Client: My target is a bacterial DUF1353 domain-containing protein: MTPAGRTELPGIGVVVPLGRIKEICLAHGLSELWRKIEADPPPRPFKSDGCSLWFDAWEGTDLYPACFLHDLKYWAGRDDDDPAERLIADAELMIDVARAGEPRMAEIMFQGVRVGGHPVFRRSFSWGFGRR

The starting binder is this nanobody: EVQLLESGGGEVQPGGSLRLSCAASGFTVSNAVLSWYRQAPGKQREWVSTILFGDLTNYAESVKGRFTISRDNAKNTLYLQMSSLRAEDTAVYYCAKLNLYNSDDTGDFRSWGQGTLVTVKP

Here is the predicted structure of the unmutated complex.
């Protein structure tokens, strides 16, 4: 999914300004996500909690980029979003982790985020956490 | 060009069953995220069910246990098997192809069919 030479992602817990979020979205093919953010920016600043209750790297595979992008989608979520939007975000996490070389972990992580309250994500990183 | 054509709607008694079909062209259903939505008169269109990659399925709470989403990759067709139908299931049913976040279309994550009417008699 991500070509060589991609913009390095901010670390866990680093507050990411909107200009940087734009760059990240465009570099990762997430132009529609950026349009959603630009049209109605979340009032809380974005920072990723990574995959911290699991490993950000798994058997030599870096899973942090997949988790970062998933956190960004959740941060931008709205209460009135179509329920399918969170489902798509979760499916894209699975795709991103599988493309990184961990298809078994991808399924585990997908199932985890679907049940809500998953130990990988703290309550403050549930759908729409940038707006609460 | 993505095209979706729903069929199989009609009138049915309470407790009855129907199977809706959605014939797809312009893309391969096996590689797509596909959903059913419905819209009752005077109401907003509401999500019913989605089928994901690997045939993972998800349902609105109001239809769980009564509706089953599936696809036939050989026929390039999405299905919604509805059972235990109730009056509140009366609606125009739409299939949709859901676009991933990396779509360039502004403001629209879905490509829609034309709809098929399901009427559950009182």
């Amino acid at each position: 999914m991500t070509p060589a030479g991609r913009t390095e992602l901010p670390g866990i817990g680093v507050v990411v300004p909107l200009g940087r979020i734009k760059e990240i979205c465009l570099a990762h093919g997430l132009s529609e996500l950026w349009r959603k953010i630009e049209a109605d920016p979340p009032p809380r600043p974005f920072k990723s909690d990574g995959c911290s209750l699991w490993f950000d790297a798994w058997e030599g595979t870096d899973l942090y980029p997949a988790c970062f992008l998933h956190d960004l989608k959740y941060w931008a979520g709205r209460d009135d979003d179509d329920p399918a939007e969170r489902l798509i975000a979760d499916a894209e996490l699975m795709i991103d982790v599988a493309r990184a070389g961990e298809p078994r972990m991808a399924e585990i992580m997908f199932q985890g985020v679907r049940v809500g309250g998953h130990p990988v994500f703290r309550r403050s990183f549930s759908w729409g956490f940038g707006r609460r | 060009e993505v095209q979706l054509l729903e069929s199989g709607g009609g009138e049915v008694q309470p407790g009855g069953s129907l199977r809706l079909s959605c014939a797809a062209s312009g893309f391969t259903v096996s590689n797509a995220v596909l959903s059913w939505y419905r819209q009752a008169p005077g109401k907003q269109r509401e999500w019913v069910s989605t089928i994901l990659f690997g045939d993972l399925t998800n349902y609105a709470e109001s239809v769980k246990g009564r509706f089953t989403i599936s696809r036939d990759n050989a026929k390039n067709t999405l299905y919604l098997q509805m059972s235990s139908l109730r009056a509140e299931d009366t609606a125009v049913y739409y299939c949709a192809k859901l676009n991933l976040y990396n779509s360039d279309d502004t403001g629209d994550f879905r490509s829609w069919g034309q709809g098929t009417l399901v009427t559950v008699k009182p």

How does it sit?

Consultant: It lies against a mostly helical surface. Numbering each chain sequentially, without an antibody scheme, its CDR2 loop covers the target's hydrophobic Leu87, Met94, Ile95 and Phe110. CDR3 reaches target Glu32, Glu85, Ile88 and Glu92, while binder Tyr37 and Arg110 hold target Asp82. All structures and binding effects here are computed predictions, not laboratory measurements.

Client: Binder Phe109 rests on target Glu85, and Arg110 forms a salt bridge to target Asp82. What about Phe109Arg with Arg110Asn?

Consultant: Predicted affinity is lower. The mutant has no reliable pose, but losing both an aromatic contact and a charge pair is a plausible cause.

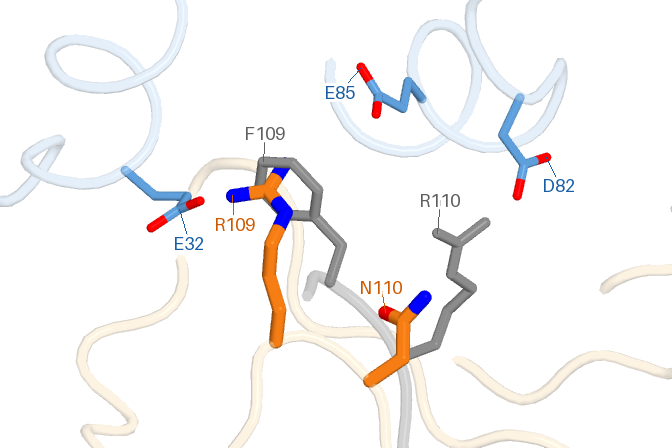
Phe109Arg and Arg110Asn overlaid on the earlier pose, with old side chains gray, new ones orange, and target Glu32, Asp82 and Glu85 blue. Here and below, any dashes link polar atoms that lie close in one sampled model; the text goes by what most predictions agree on, which may be fewer bonds.

Client: And Ser103Thr, where the serine has no consistent target contact?

Consultant: Predicted affinity is much lower, so the starting design stays. The binder cannot be placed confidently, and the contacts don't explain why.

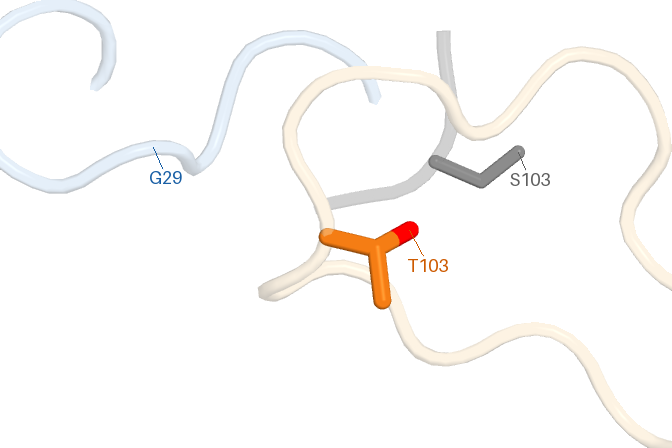
Ser103Thr overlaid on the earlier pose, near target Gly29.

Client: Suppose Ser103Thr comes with Leu98His and Phe109Trp. The leucine touches target Ile88, and the phenylalanine target Glu85.

Consultant: Predicted affinity is higher, making this the best design so far. His98 keeps target Ile88, Trp109 spans target Glu32 and Glu85, and Thr103 grazes target Gly29 and Ser31. Binder Tyr101 exchanges some contacts, gaining a hydrogen bond to target Asp96. The broader tryptophan ring may help, but no single mutation can take the credit.

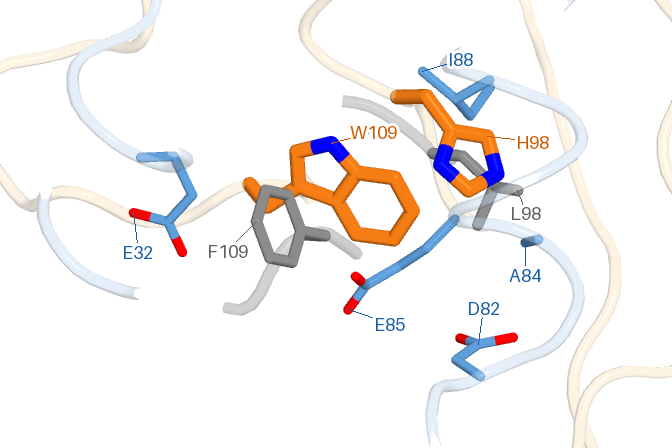
Phe109Trp and Leu98His with target Glu32, Glu85 and Ile88.

Client: From there, what about Val33Phe, Phe53Leu and Gly107Asp? Val33 touches target Ile88, Phe53 meets target Met94 and Ile95, and Gly107's backbone hydrogen-bonds to target Arg35.

Consultant: Predicted affinity is about the same, and the mutations are not kept. Phe33 covers target Ile88, Ala91 and Ile95, but Leu53 loses steady contact and Asp107 only brushes target Glu32 and Arg35. Gains and losses may cancel.

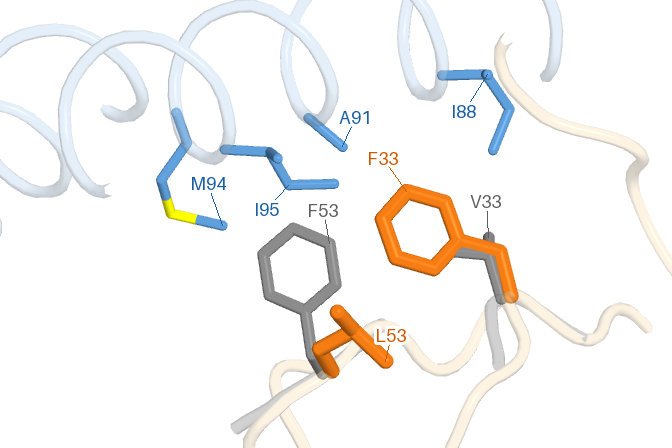
Val33Phe and Phe53Leu with target Ile88, Ala91, Met94 and Ile95.

Client: What does Gly107Glu do alone, given that backbone bond to target Arg35?

Consultant: It leaves predicted affinity essentially unchanged, so glycine stays. The backbone bond survives, and the acidic side chain appears to add nothing.

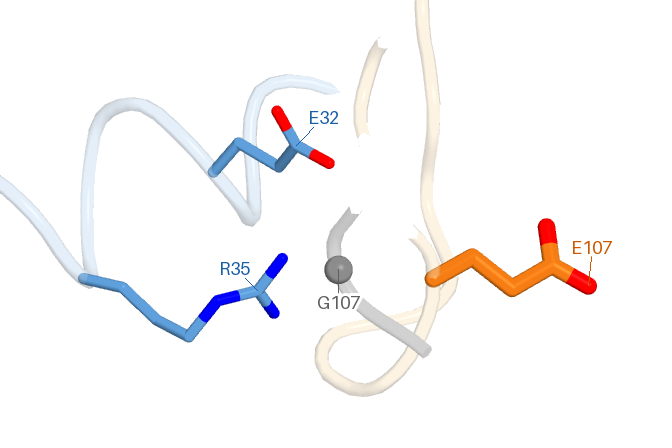
Gly107Glu with target Glu32 and Arg35.

Client: How about Asn58Phe, His98Ser and Trp109Phe? On the target, the asparagine touches Leu87, the histidine Ile88, and the tryptophan Glu32 and Glu85.

Consultant: This mutant has far lower predicted affinity and is dropped. No dependable pose emerges; shrinking binder positions 98 and 109 may remove support against the target helix.

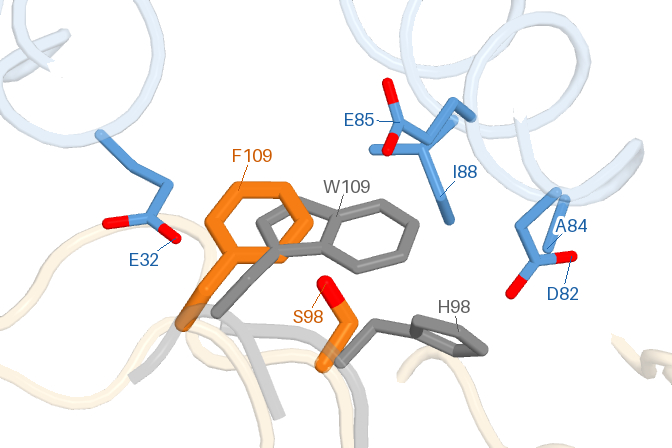
Trp109Phe and His98Ser overlaid on the earlier pose, near target Glu32, Glu85 and Ile88.

Client: And Asn58Tyr with Asp108Ser? Asn58 lies against target Leu87, while Asp108 hardly reaches target Glu32.

Consultant: The pair gives higher predicted affinity, and both carry forward. Tyr58 contacts target Leu87 and Phe110, although binder Leu56 loses target Met94. Ser108 remains peripheral. The ring may cover the hydrophobic patch better, and removing a negative charge near target Glu32 could also help.

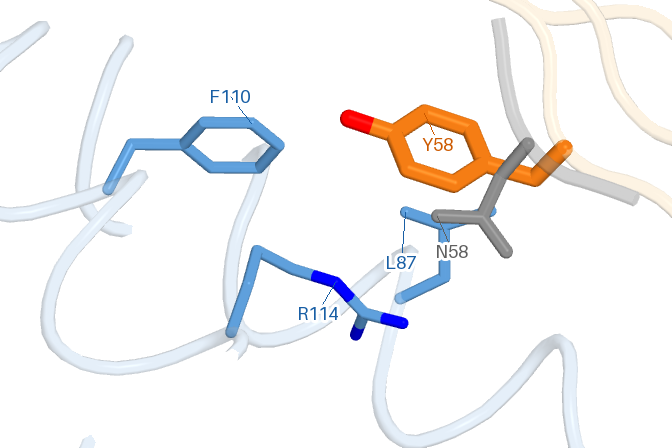
Asn58Tyr with target Leu87, Phe110 and Arg114.

Client: Binder Tyr101 now touches target Leu30 and Glu92, hydrogen-bonding to target Glu92 and Asp96. What happens with Tyr101Phe?

Consultant: Predicted affinity is lower, so tyrosine stays. The ring still fits against target Leu30, Lys73 and Glu92, but the hydrogen bonds disappear. Since only the hydroxyl is removed, it probably helps anchor this residue.

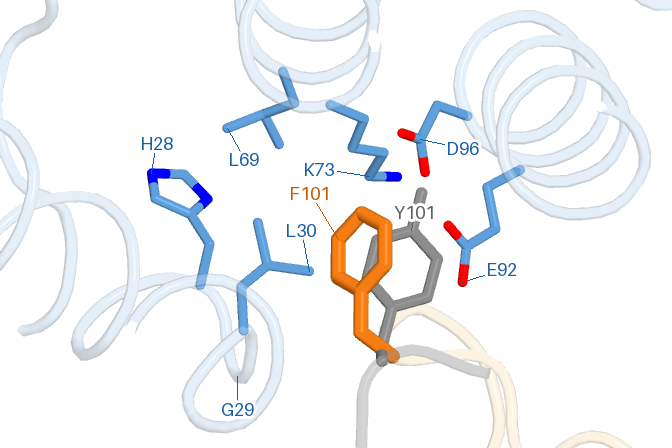
Tyr101Phe with target Leu30, Lys73, Glu92 and Asp96.

Client: What if that tyrosine changes through Tyr101Leu, alongside Leu100Trp? Leu100 contacts target Ile88 and Glu92.

Consultant: Much lower predicted affinity rules the pair out. The pose shifts, with Trp100 on target Ala91, Glu92 and Ile95, and Leu101 only skimming the surface. Losing the tyrosine's bonds likely hurts, and the added bulk beside it may too.

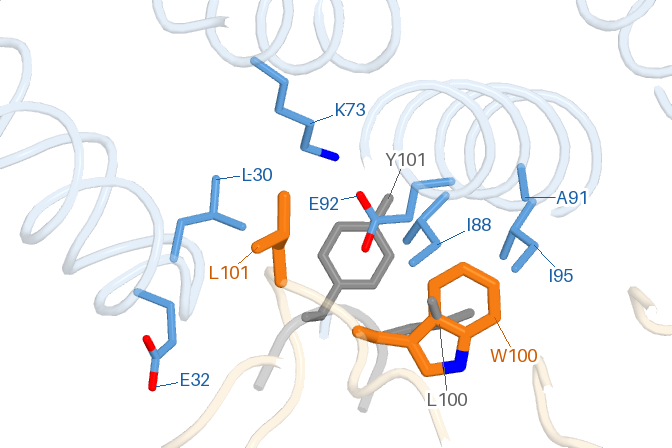
Tyr101Leu and Leu100Trp with target Leu30, Ile88, Glu92 and Ile95.

Client: Consider Leu52Asn with His98Asn. Leu52 meets target Leu87, Ala91 and Phe110, and His98 meets target Ile88.

Consultant: Predicted affinity is far lower, and neither is kept. The binder moves: Asn52 hydrogen-bonds to target Glu38, Asn98 touches target Pro41, and binder Thr50 and Phe53 lose their hydrophobic partners. Small polar side chains seem poorly suited to the original patch.

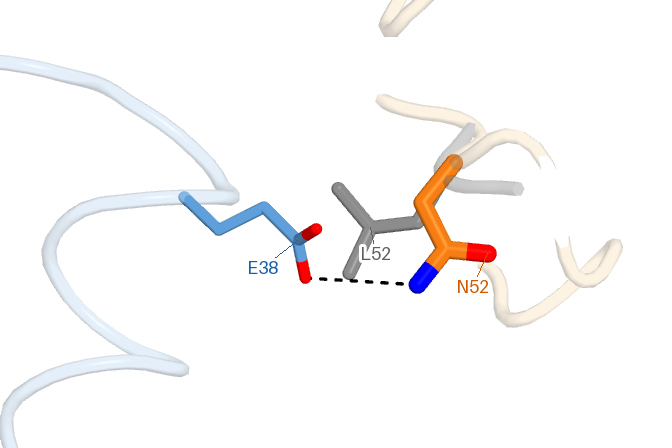
Leu52Asn near target Glu38, with the old binder overlaid on the new pose.

Client: What about Phe53Ile, His98Met and Tyr101Lys? On the target, the phenylalanine covers Met94 and Ile95, the histidine Ile88, and the tyrosine Leu30, Glu92 and Asp96.

Consultant: Predicted affinity is again much lower, and the mutant is set aside. Its placement is uncertain. Losing Tyr101 is a likely contributor, though the three effects cannot be separated.

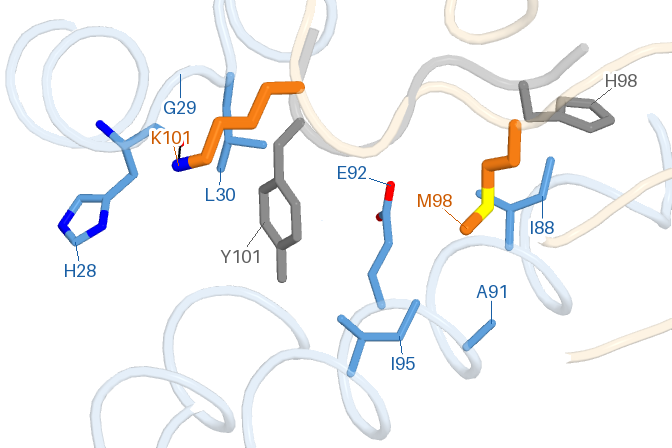
Tyr101Lys and His98Met with target Leu30, Ile88 and Glu92.

Client: And Leu100Trp with Tyr101Asn, replacing the neighbors that both contact target Glu92?

Consultant: Predicted affinity is far lower, so both originals stay. In a shifted pose, Trp100 reaches target Ala91, Glu92 and Ile95, Asn101 grazes target His28 and Gly29, and binder Tyr37 releases target Asp82. At least beside tryptophan, a short polar residue seems unable to replace tyrosine.

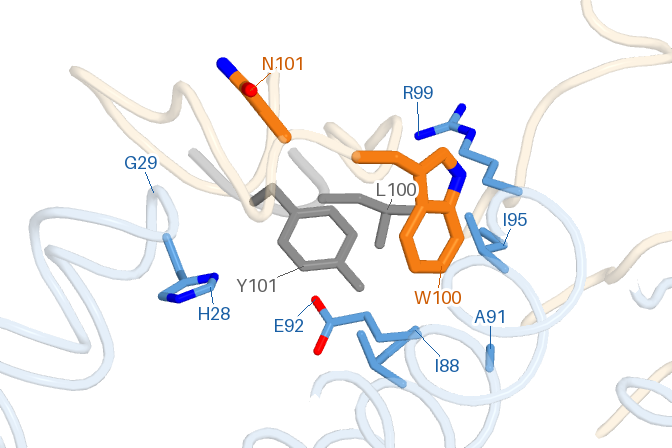
Tyr101Asn and Leu100Trp with target His28, Gly29, Glu92 and Ile95.

Client: How do His98Asn and Trp109Phe fare? The old residues touch target Ile88, Glu32 and Glu85.

Consultant: They give much lower predicted affinity and are discarded. Asn98 still meets target Ile88, but binder Val33 no longer does. Phe109 touches target Glu32, adding a backbone hydrogen bond, but loses target Glu85. The smaller side chains probably loosen the fit.

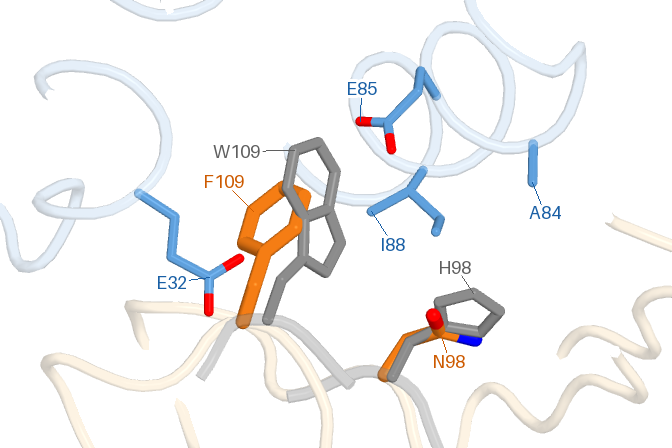
Trp109Phe and His98Asn with target Glu32, Glu85 and Ile88.

Client: Suppose those positions take His98Leu and Trp109Phe, together with Tyr58Phe. Tyr58 lies on target Leu87 and Phe110.

Consultant: Predicted affinity is lower, and the best design so far stands. Phe58 and Leu98 keep their positions' contacts, but Phe109 misses target Glu85 and binder Val33 loses target Ile88. The milder drop suggests leucine suits position 98 better than asparagine does.

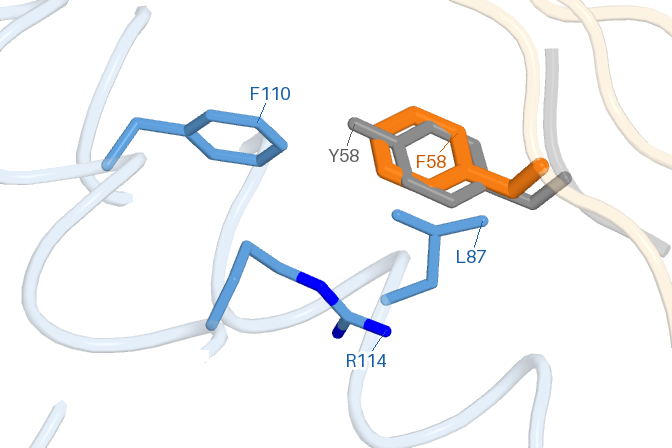
Tyr58Phe with target Leu87, Phe110 and Arg114.

Client: What about Val33Phe alone? The valine touches target Ile88.

Consultant: Predicted affinity is higher, and the mutation is kept. Phe33 spans target Ile88, Ala91 and Ile95, likely filling hydrophobic space beyond valine's reach. Binder Leu52 loses target Ala91, but binder Asn102 and Thr103 gain hydrogen bonds to the target's Glu92 backbone and Arg99, respectively. Phe53Leu and Gly107Asp may mask this benefit in the earlier mutant, though its parent design also differs.

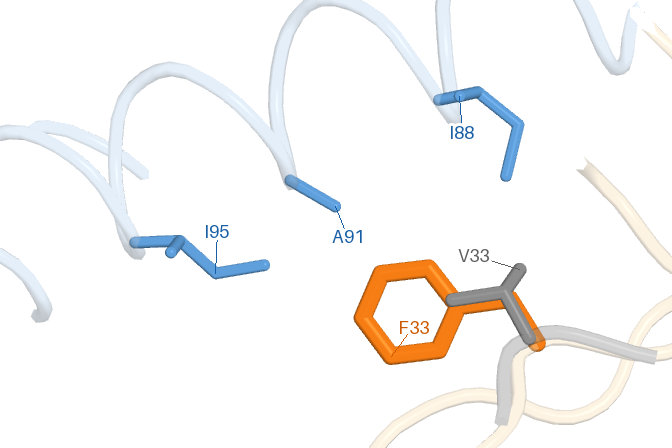
Val33Phe with target Ile88, Ala91 and Ile95.

Client: And Gly107Gln with Arg110Thr? Gly107 brushes target Ser31, Glu32 and Arg35, while Arg110 pairs with target Asp82.

Consultant: Predicted affinity is lower, so neither carries forward. Gln107 only grazes target Glu32, Thr110 has no steady partner, and binder Tyr101 and Thr103 lose some hydrogen bonding. The missing salt bridge is a likely cause, although Arg110 is never changed alone.

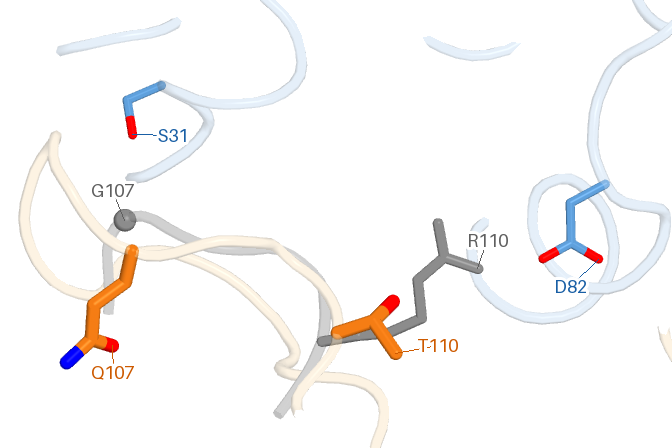
Gly107Gln and Arg110Thr with target Ser31 and Asp82.

Client: Which design is best overall?

Consultant: The one carrying Val33Phe, Asn58Tyr, Leu98His, Ser103Thr, Asp108Ser and Phe109Trp. Its predicted affinity is much higher than the starting design's, and its interface is modelled confidently. Its sequence is: EVQLLESGGGEVQPGGSLRLSCAASGFTVSNAFLSWYRQAPGKQREWVSTILFGDLTYYAESVKGRFTISRDNAKNTLYLQMSSLRAEDTAVYYCAKHNLYNTDDTGSWRSWGQGTLVTVKP

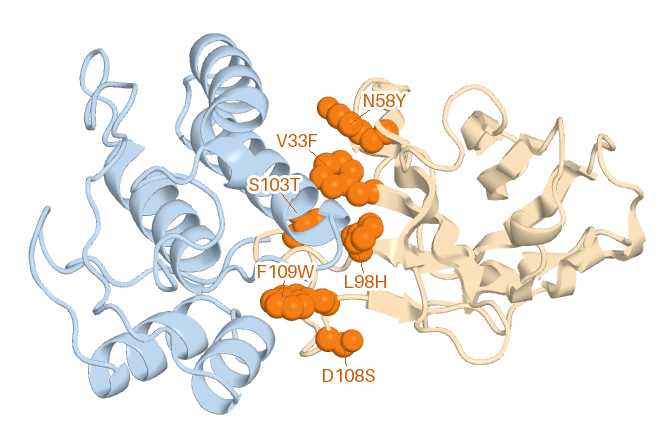
The final complex, with the target pale blue, the binder pale orange, and side chains that differ from the start as orange spheres.

Client: So what does this target want from a binder?

Consultant: The predictions favor broad hydrophobic cover of target Leu87, Ile88, Ala91, Met94, Ile95 and Phe110, supplied by aromatic rings at binder positions 33, 53 and 58 and leucine at 52. They also favor binder His98 and Trp109 together, against target Ile88, Glu85 and Glu32.

Around that patch, they favor partners for the target's acids: binder Tyr101 and Asn102 for Glu92 and Asp96, and binder Tyr37 and Arg110 for Asp82. Single mutations give the clearest support for Phe33 and the Tyr101 hydroxyl.

On the binder, they disfavor replacing Tyr101, as well as combinations that put small polar residues at 52 or 98, put tryptophan at 100, shrink Trp109 or remove Arg110.